The surface covered by this antibody Fv lay on a bacterial ParE-like toxin domain-containing protein, taking in a helix near the N-terminus, parts of other helices and the adjoining strands. The effect of each mutation was inferred from modelled complexes, so structures and outcomes alike were computed, not measured.

Target: MNSRTTIQFRKLFADLPEQVQEQTRSAYRQFTKDPTHPSLRFKKVHPDLPIYSARISKNYRAVGQLDGDTIIWFWVGSHAEYDKLLGQL

Starting Fv: VH: EVQLVQSGAEVKKPGESLKISCKGSGYGSIHLFSGWVRQMPGKGLEWMGYIQPSSGGTRYSEKFKVQVTISADKSISTAYLQWSSLKASDTAMYYCARDVSNFNTRKEIMVWGQGTLVTVSS VL: DIVMTQTPLSLSVTPGQPASISCRSSQSLLSDFGEIQLHWYLQKPGQSPQLLIYEASNRFSGVPDRFSGSGSGTDFTLKISRVEAEDVGVYYCMQSYGPTYTFGQGTKVEIK

Backbone model:
Amino acid sequence: MNSRTTIQFRKLFADLPEQVQEQTRSAYRQFTKDPTHPSLRFKKVHPDLPIYSARISKNYRAVGQLDGDTIIWFWVGSHAEYDKLLGQL
Amino acid sequence: EVQLVQSGAEVKKPGESLKISCKGSGYGSIHLFSGWVRQMPGKGLEWMGYIQPSSGGTRYSEKFKVQVTISADKSISTAYLQWSSLKASDTAMYYCARDVSNFNTRKEIMVWGQGTLVTVSS
Amino acid sequence: DIVMTQTPLSLSVTPGQPASISCRSSQSLLSDFGEIQLHWYLQKPGQSPQLLIYEASNRFSGVPDRFSGSGSGTDFTLKISRVEAEDVGVYYCMQSYGPTYTFGQGTKVEIK
């Protein structure tokens, strides 16, 4: 499975705390090696749309859209903001 | 698909205030970063800044950070560009643009509005 | 802000001949995620800018294959293999790497 990021994802990433930025880089590398790794908790989070989430850390999540064999990461942020995002999808 | 419709052309005098709008339509448009681009007559494109609608956070290019205010009303998927006191040098075409790559499998980076011509003359 | 420098600023091209536009950035545009944050837009007279090439080398849907992009790091090139009358306008490179975007100065392409 291939990964890409959007402009929006990269802007949100740039605003994360430095520690969380490093955790995001680590999760991205782990996803590239093995997207099924348990630490990622990669799962579909919308009943109809091909929208998936992955765990960055205890308090941070990333969200992407699957397009063919490529996941397009469009959002990253706190778990509180993630719950709000999912409720609006 | 996401579409952006801007408010109509404006003719103003120096010192007047102005607020122009950019309304988005289409799935997910209320979540998109909303940016503004200036194009002075006969000149190139200049990125002015953007607003993140979920947080209300703004980021301006250095040239524009005290000259304009960028805001949004998420409930109607609308972003705004505002001047408190217009100058003749503010005469330009103003485009809004939003990042849509997360909702467009064509890999489109941004969608652009049609532009709002602002003319400031005494 | 990241400075984007385009050369040339103006091209006058015989129909059917190639054209080449260079864009240089003041720093690398390669993201932490391995994606090149350089894009090419065309603004035809009286129109909003339209995307031609995204992430240095990928043609946007509907863009003719006579357009191609290349480059990495700080040096990028847009090529038109055979210029046609409909290709007239101003070409901009744009970077999406930094917290604020920036455009090159633009390259005006005309038919002579």

Numbering runs sequentially along each chain, without an antibody scheme. Binder residues carry VH or VL, and residues without a prefix belong to the target.

The first design, VH F33L, was predicted to bind worse than the start. The CDR-H1 phenylalanine had rested against Q8, K11 and L12 on the target helix. Leucine may have covered that patch less well, but the mutant could not be placed reliably, so its contacts were unknown.

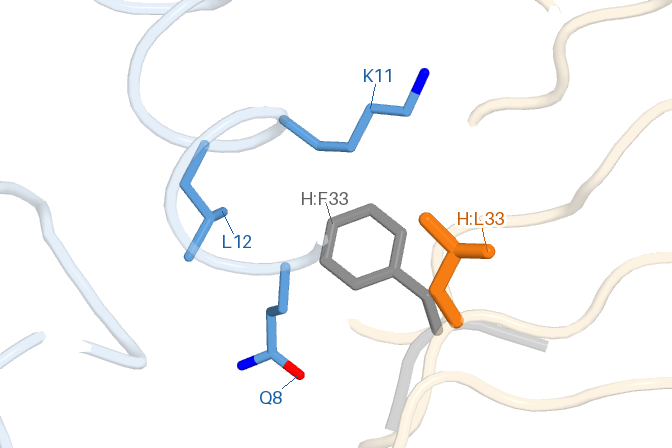
VH F33L beside target Q8, K11 and L12, with the old side chain in gray, the new one in orange and target residues in blue. Each close-up shows one of several predicted models, with close polar atoms joined by dashes; the description keeps to bonds found in a majority of the models.

VH Y27V/VL Q37Y also ranked lower than the start. VH Y27 had lain against L49, while VL Q37 had hydrogen-bonded to R10. Again the modelled complex was too uncertain to read, and neither mutation could be singled out.

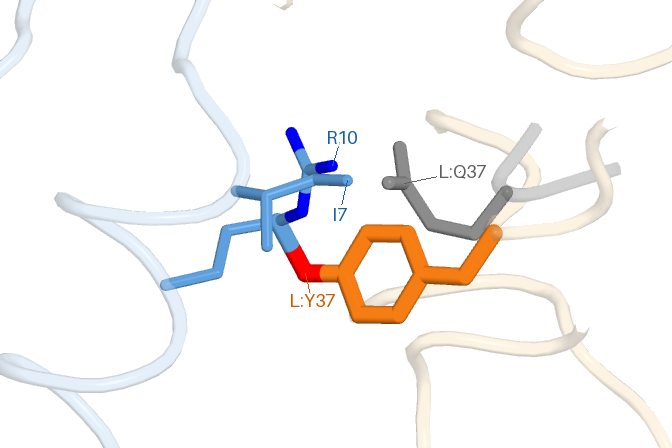
VL Q37Y with target I7 and R10.

VH G57K was a better predicted binder and became the running best. The CDR-H2 glycine had made no consistent contact, whereas lysine reached D15 and formed a salt bridge. That aspartate already paired with VH R59 in the start, and more positive charge nearby plausibly suited it.

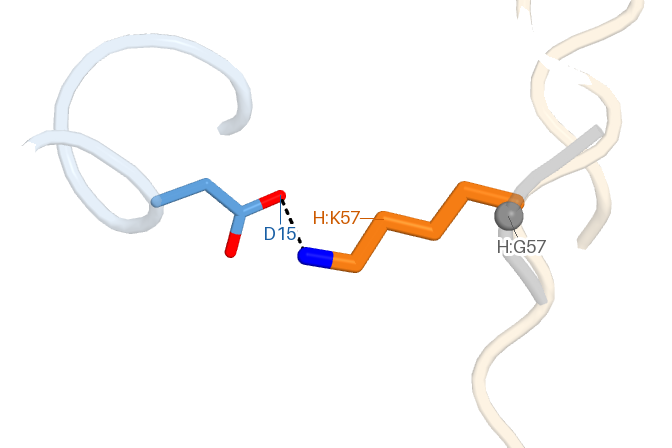
VH G57K with target D15.

On that background, VH P53R ranked higher and was kept. Neither proline nor arginine held a steady contact with the target, so direct interactions did not explain the gain. Elsewhere, the backbones of VH I30 and VH L32 gained hydrogen bonds to Q8, VH I30 met F74, and VL E35 left R4. Replacing a rigid proline may have let the neighbouring loops settle differently.

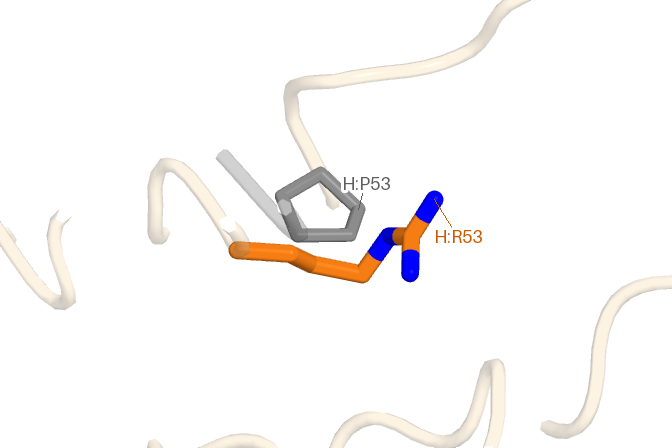
VH P53R, with no target residue near enough to be drawn.

VH L32S was predicted to bind worse than the running best. Serine only grazed Q8, the backbone hydrogen bonds to Q8 from this position and VH I30 disappeared, and VH F33 also lost touch with it. New contacts, including VH H31 with W75, evidently did not compensate. Although leucine had bonded through its backbone, its side chain probably helped position the loop.

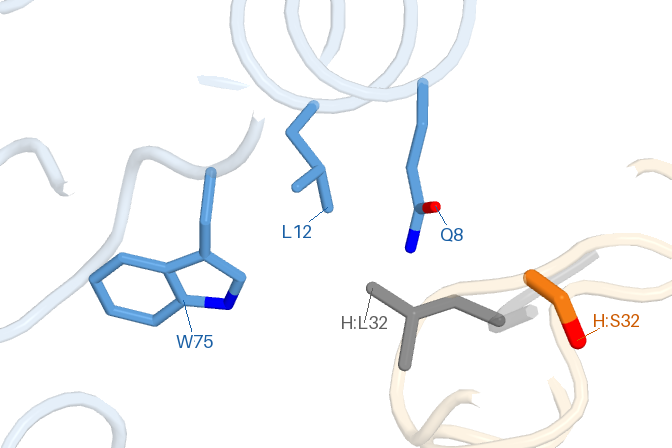
VH L32S with target Q8, L12 and W75.

The combination VH F33E/VH N102L/VL S31W ranked far lower. VH E33 formed a salt bridge with K11 but gave up the ring's packing on Q8 and L12, and the CDR-H1 backbone bonds to Q8 went too. VH L102 remained at the fringe of Q65, while VL W31 gained a hydrogen bond to T5 and contacts with F9, R10 and F13. A carboxylate on a partly nonpolar patch was a plausible cause, though the mutations were not separated.

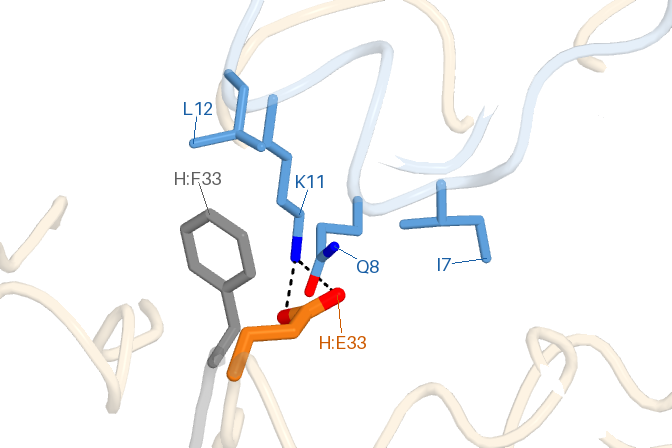
VH F33E with target I7, Q8, K11 and L12.

VH L32G gave a poorer predicted binder. As with serine, the CDR-H1 backbone bonds to Q8 were lost. VH I30 also left F74, and VH S101 lost its hydrogen bond to Q8 while picking up T6. Both small replacements thus suggested that the loop relied on leucine's bulk for its shape.

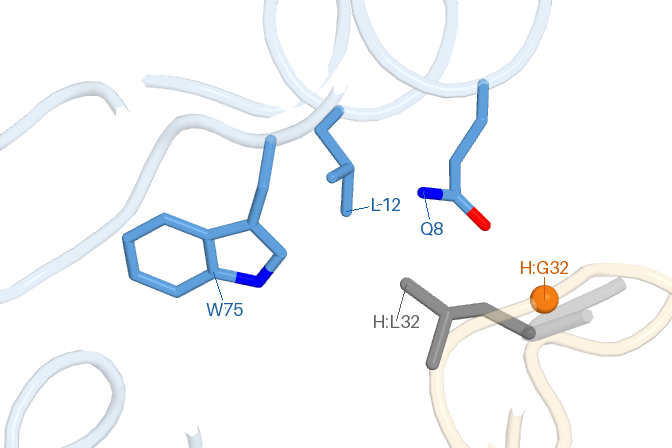
VH L32G with target Q8, L12 and W75.

Next, VH R59K/F103I/R106H ranked below the running best. VH F103 had spread across L49, I51, Q65, F74 and L89, a mostly hydrophobic patch, of which isoleucine retained only Q65. VH K59 lost the salt bridge to D15, and VH H106 lost the one to D67. Each replacement had less reach, and any of these losses could have mattered.

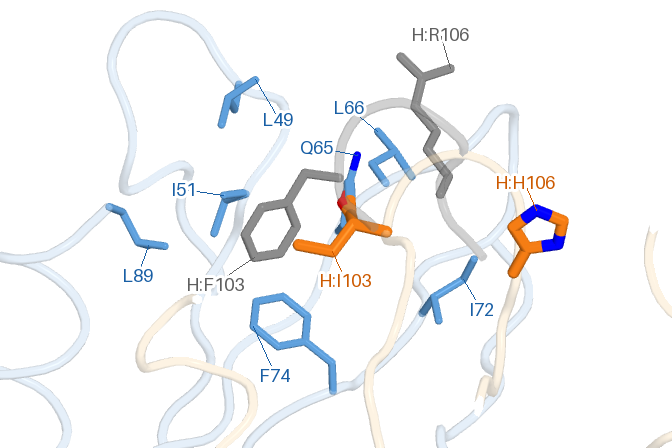
VH F103I/R106H with target residues including L49, I51, Q65, F74 and L89.

With VH F33W, predicted binding was worse. Tryptophan still touched Q8 and K11 but no longer L12, and the salt bridge from VH D99 to K11 vanished, as did backbone bonds from VH I30 and VH F103. Some contacts formed elsewhere, but the larger ring seemed to fit less well than phenylalanine.

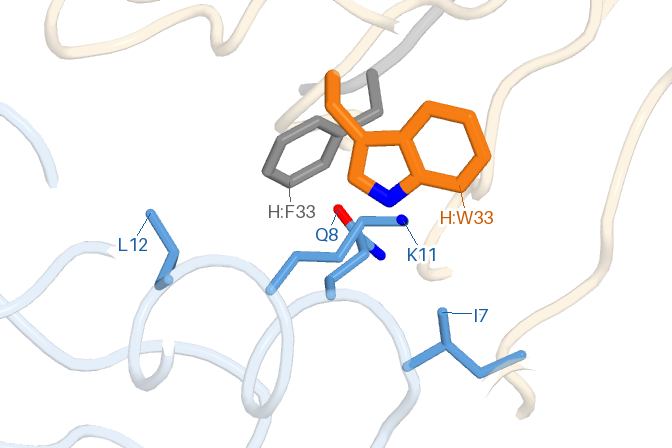
VH F33W with target I7, Q8, K11 and L12.

VH S54L/VL Q37D was predicted to bind better, and both mutations were carried forward. Where serine had made no lasting contact, VH L54 lay against the hydrophobic W75 and L85, and VH L32 now met W75 too. VL D37 turned a neutral hydrogen bond with R10 into a salt bridge. Both changes made chemical sense, but their shares of the gain were unknown.

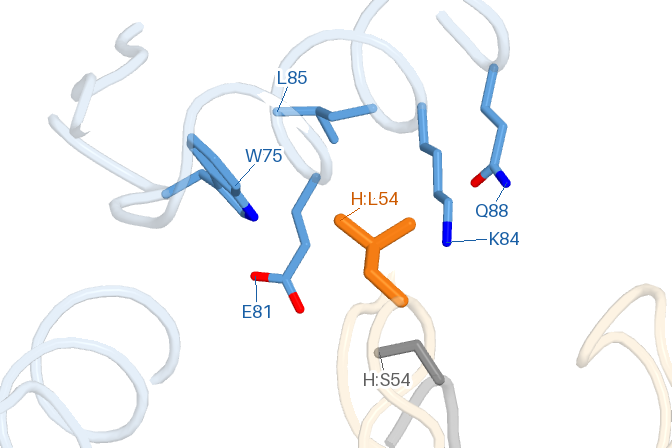
VH S54L with target W75, E81, K84, L85 and Q88.

VH F33I/D99N/R106G ranked about level with the running best and was not kept. VH I33 touched only K11, VH N99 lay against I7 and Q8 without the salt bridge to K11, and VH G106 gave up the one to D67. Meanwhile VH L32 took over contact with L12, and VH Y50 and the VH F103 backbone gained hydrogen bonds to D15 and Q65, respectively. These may have offset the losses, but the contacts did not fully explain the tie.

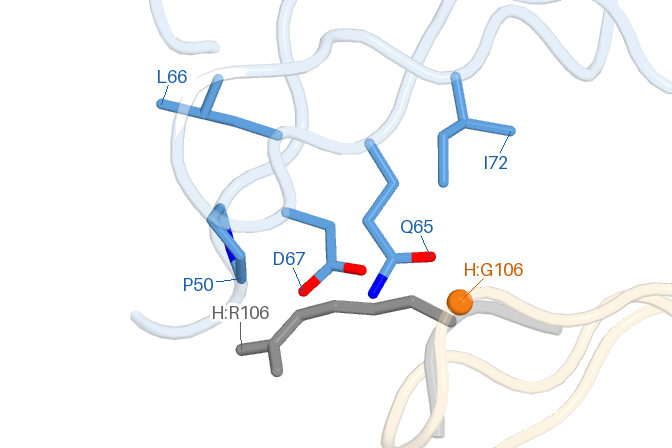
VH R106G with target P50, Q65, L66, D67 and I72.

VL D37Y was a poorer predicted binder. Tyrosine hydrogen-bonded to T5 and the T6 backbone and packed against T6, I7 and R10. However, R10 lost its salt bridges with both VL D37 and VL E35. Charge pairing around this arginine appeared to be worth more than the added contact.

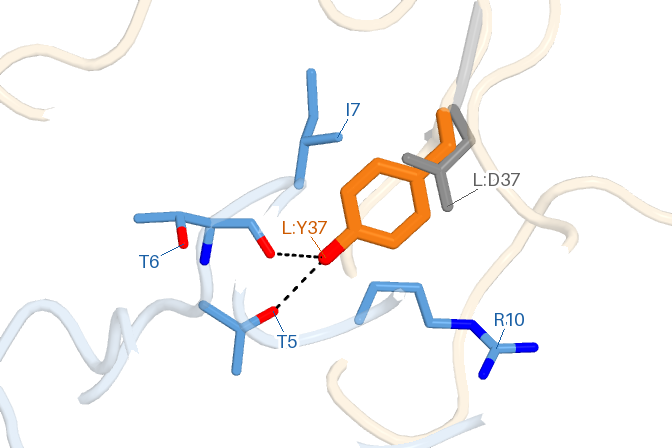
VL D37Y with target T5, T6, I7 and R10.

VH S101T left predicted binding essentially unchanged, so the running best stood. Threonine preserved the hydrogen bond to Q8 and, with its extra methyl group, added contact with F74. VH D99 and VH E108 each lost an interaction with Q8, perhaps cancelling any benefit.

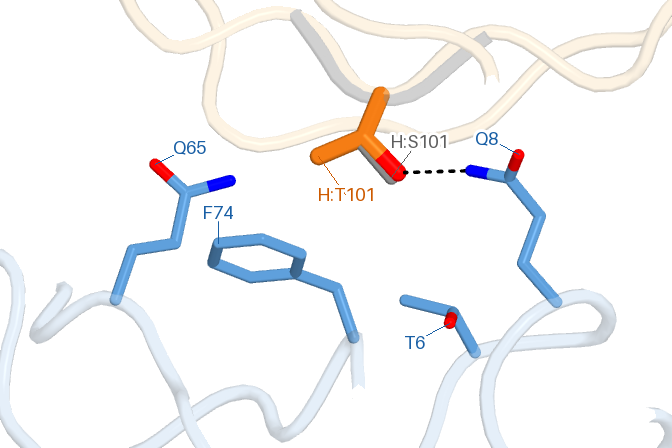
VH S101T with target T6, Q8, Q65 and F74.

The pair VH R106N/VL S96W ranked lower. Asparagine replaced the salt bridge to D67 with hydrogen bonds to Q65 and D67, while tryptophan touched I7 just as serine had. Hydrogen bonds from VH D99 and VH E108 to Q8 were also lost. Since the design containing VH R106G had held level, the missing salt bridge was not clearly the cause.

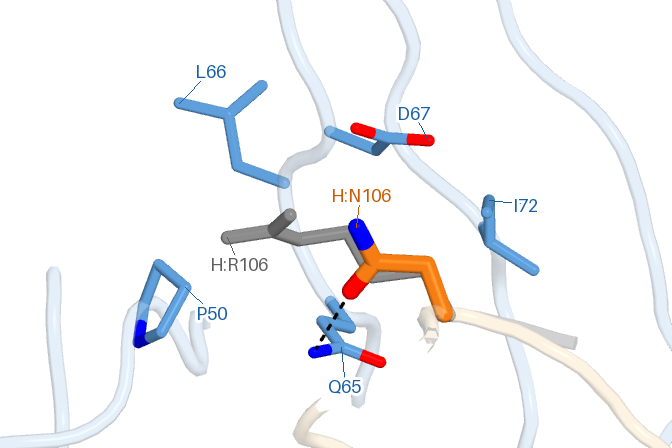
VH R106N with target P50, Q65, L66, D67 and I72.

VH S101Y/VH K107V/VL Y101D ranked higher and became the running best. VH Y101 traded serine's hydrogen bond to Q8 for one to Q65 and laid its ring against T6, I72 and F74. VL D101 exchanged tyrosine's contacts with I7 and K11 for a salt bridge to K11. VH position 107 had no steady contact before or after. Broader packing and charge pairing could both have helped, but neither was tested alone.

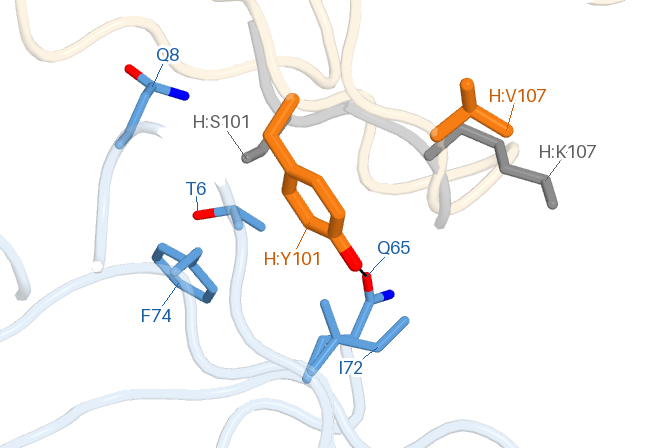
VH S101Y/K107V with target T6, Q8, Q65, I72 and F74.

That design was the best overall, with a confidently modelled interface and far better predicted binding than the start. It carried VH P53R/S54L/G57K/S101Y/K107V and VL Q37D/Y101D.

Final Fv: VH: EVQLVQSGAEVKKPGESLKISCKGSGYGSIHLFSGWVRQMPGKGLEWMGYIQRLSGKTRYSEKFKVQVTISADKSISTAYLQWSSLKASDTAMYYCARDVYNFNTRVEIMVWGQGTLVTVSS VL: DIVMTQTPLSLSVTPGQPASISCRSSQSLLSDFGEIDLHWYLQKPGQSPQLLIYEASNRFSGVPDRFSGSGSGTDFTLKISRVEAEDVGVYYCMQSYGPTDTFGQGTKVEIK

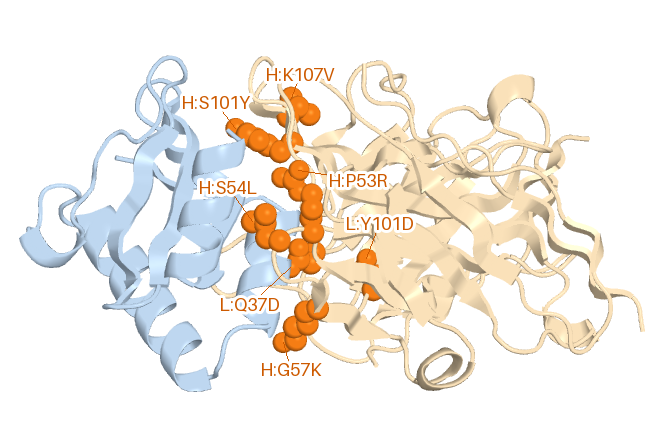
The whole final complex, with the target in pale blue, the binder in pale orange and side chains that differ from the start as orange spheres.

Taken together, the predictions favored well-fitted nonpolar side chains bordered by complementary charges. On the target helix, that meant phenylalanine at VH 33 against Q8, K11 and L12, with leucine at VH 32 apparently supporting backbone bonds to Q8. The hydrophobic patches took leucine at VH 54 against W75 and L85, and aromatics at VH 101 and VH 103 around F74, although those choices were only tested alongside other mutations. VL F33, never varied, covered the region around F9, F13 and Y28.

For charge, the predictions favored acids at VL 35, VL 37 and VL 55 facing R10, acids at VH 99 and VL 101 facing K11, and arginines at VH 59 and, less certainly, VH 106 facing D15 and D67. VH R53 and VH K57 each improved the ranking, though in the final model the former had acquired a hydrogen bond to Q88 and the latter no longer showed its salt bridge. They disfavored small residues at VH 32, leucine or tryptophan at VH 33, and tyrosine at VL 37, where extra contact came at the expense of salt bridges to R10.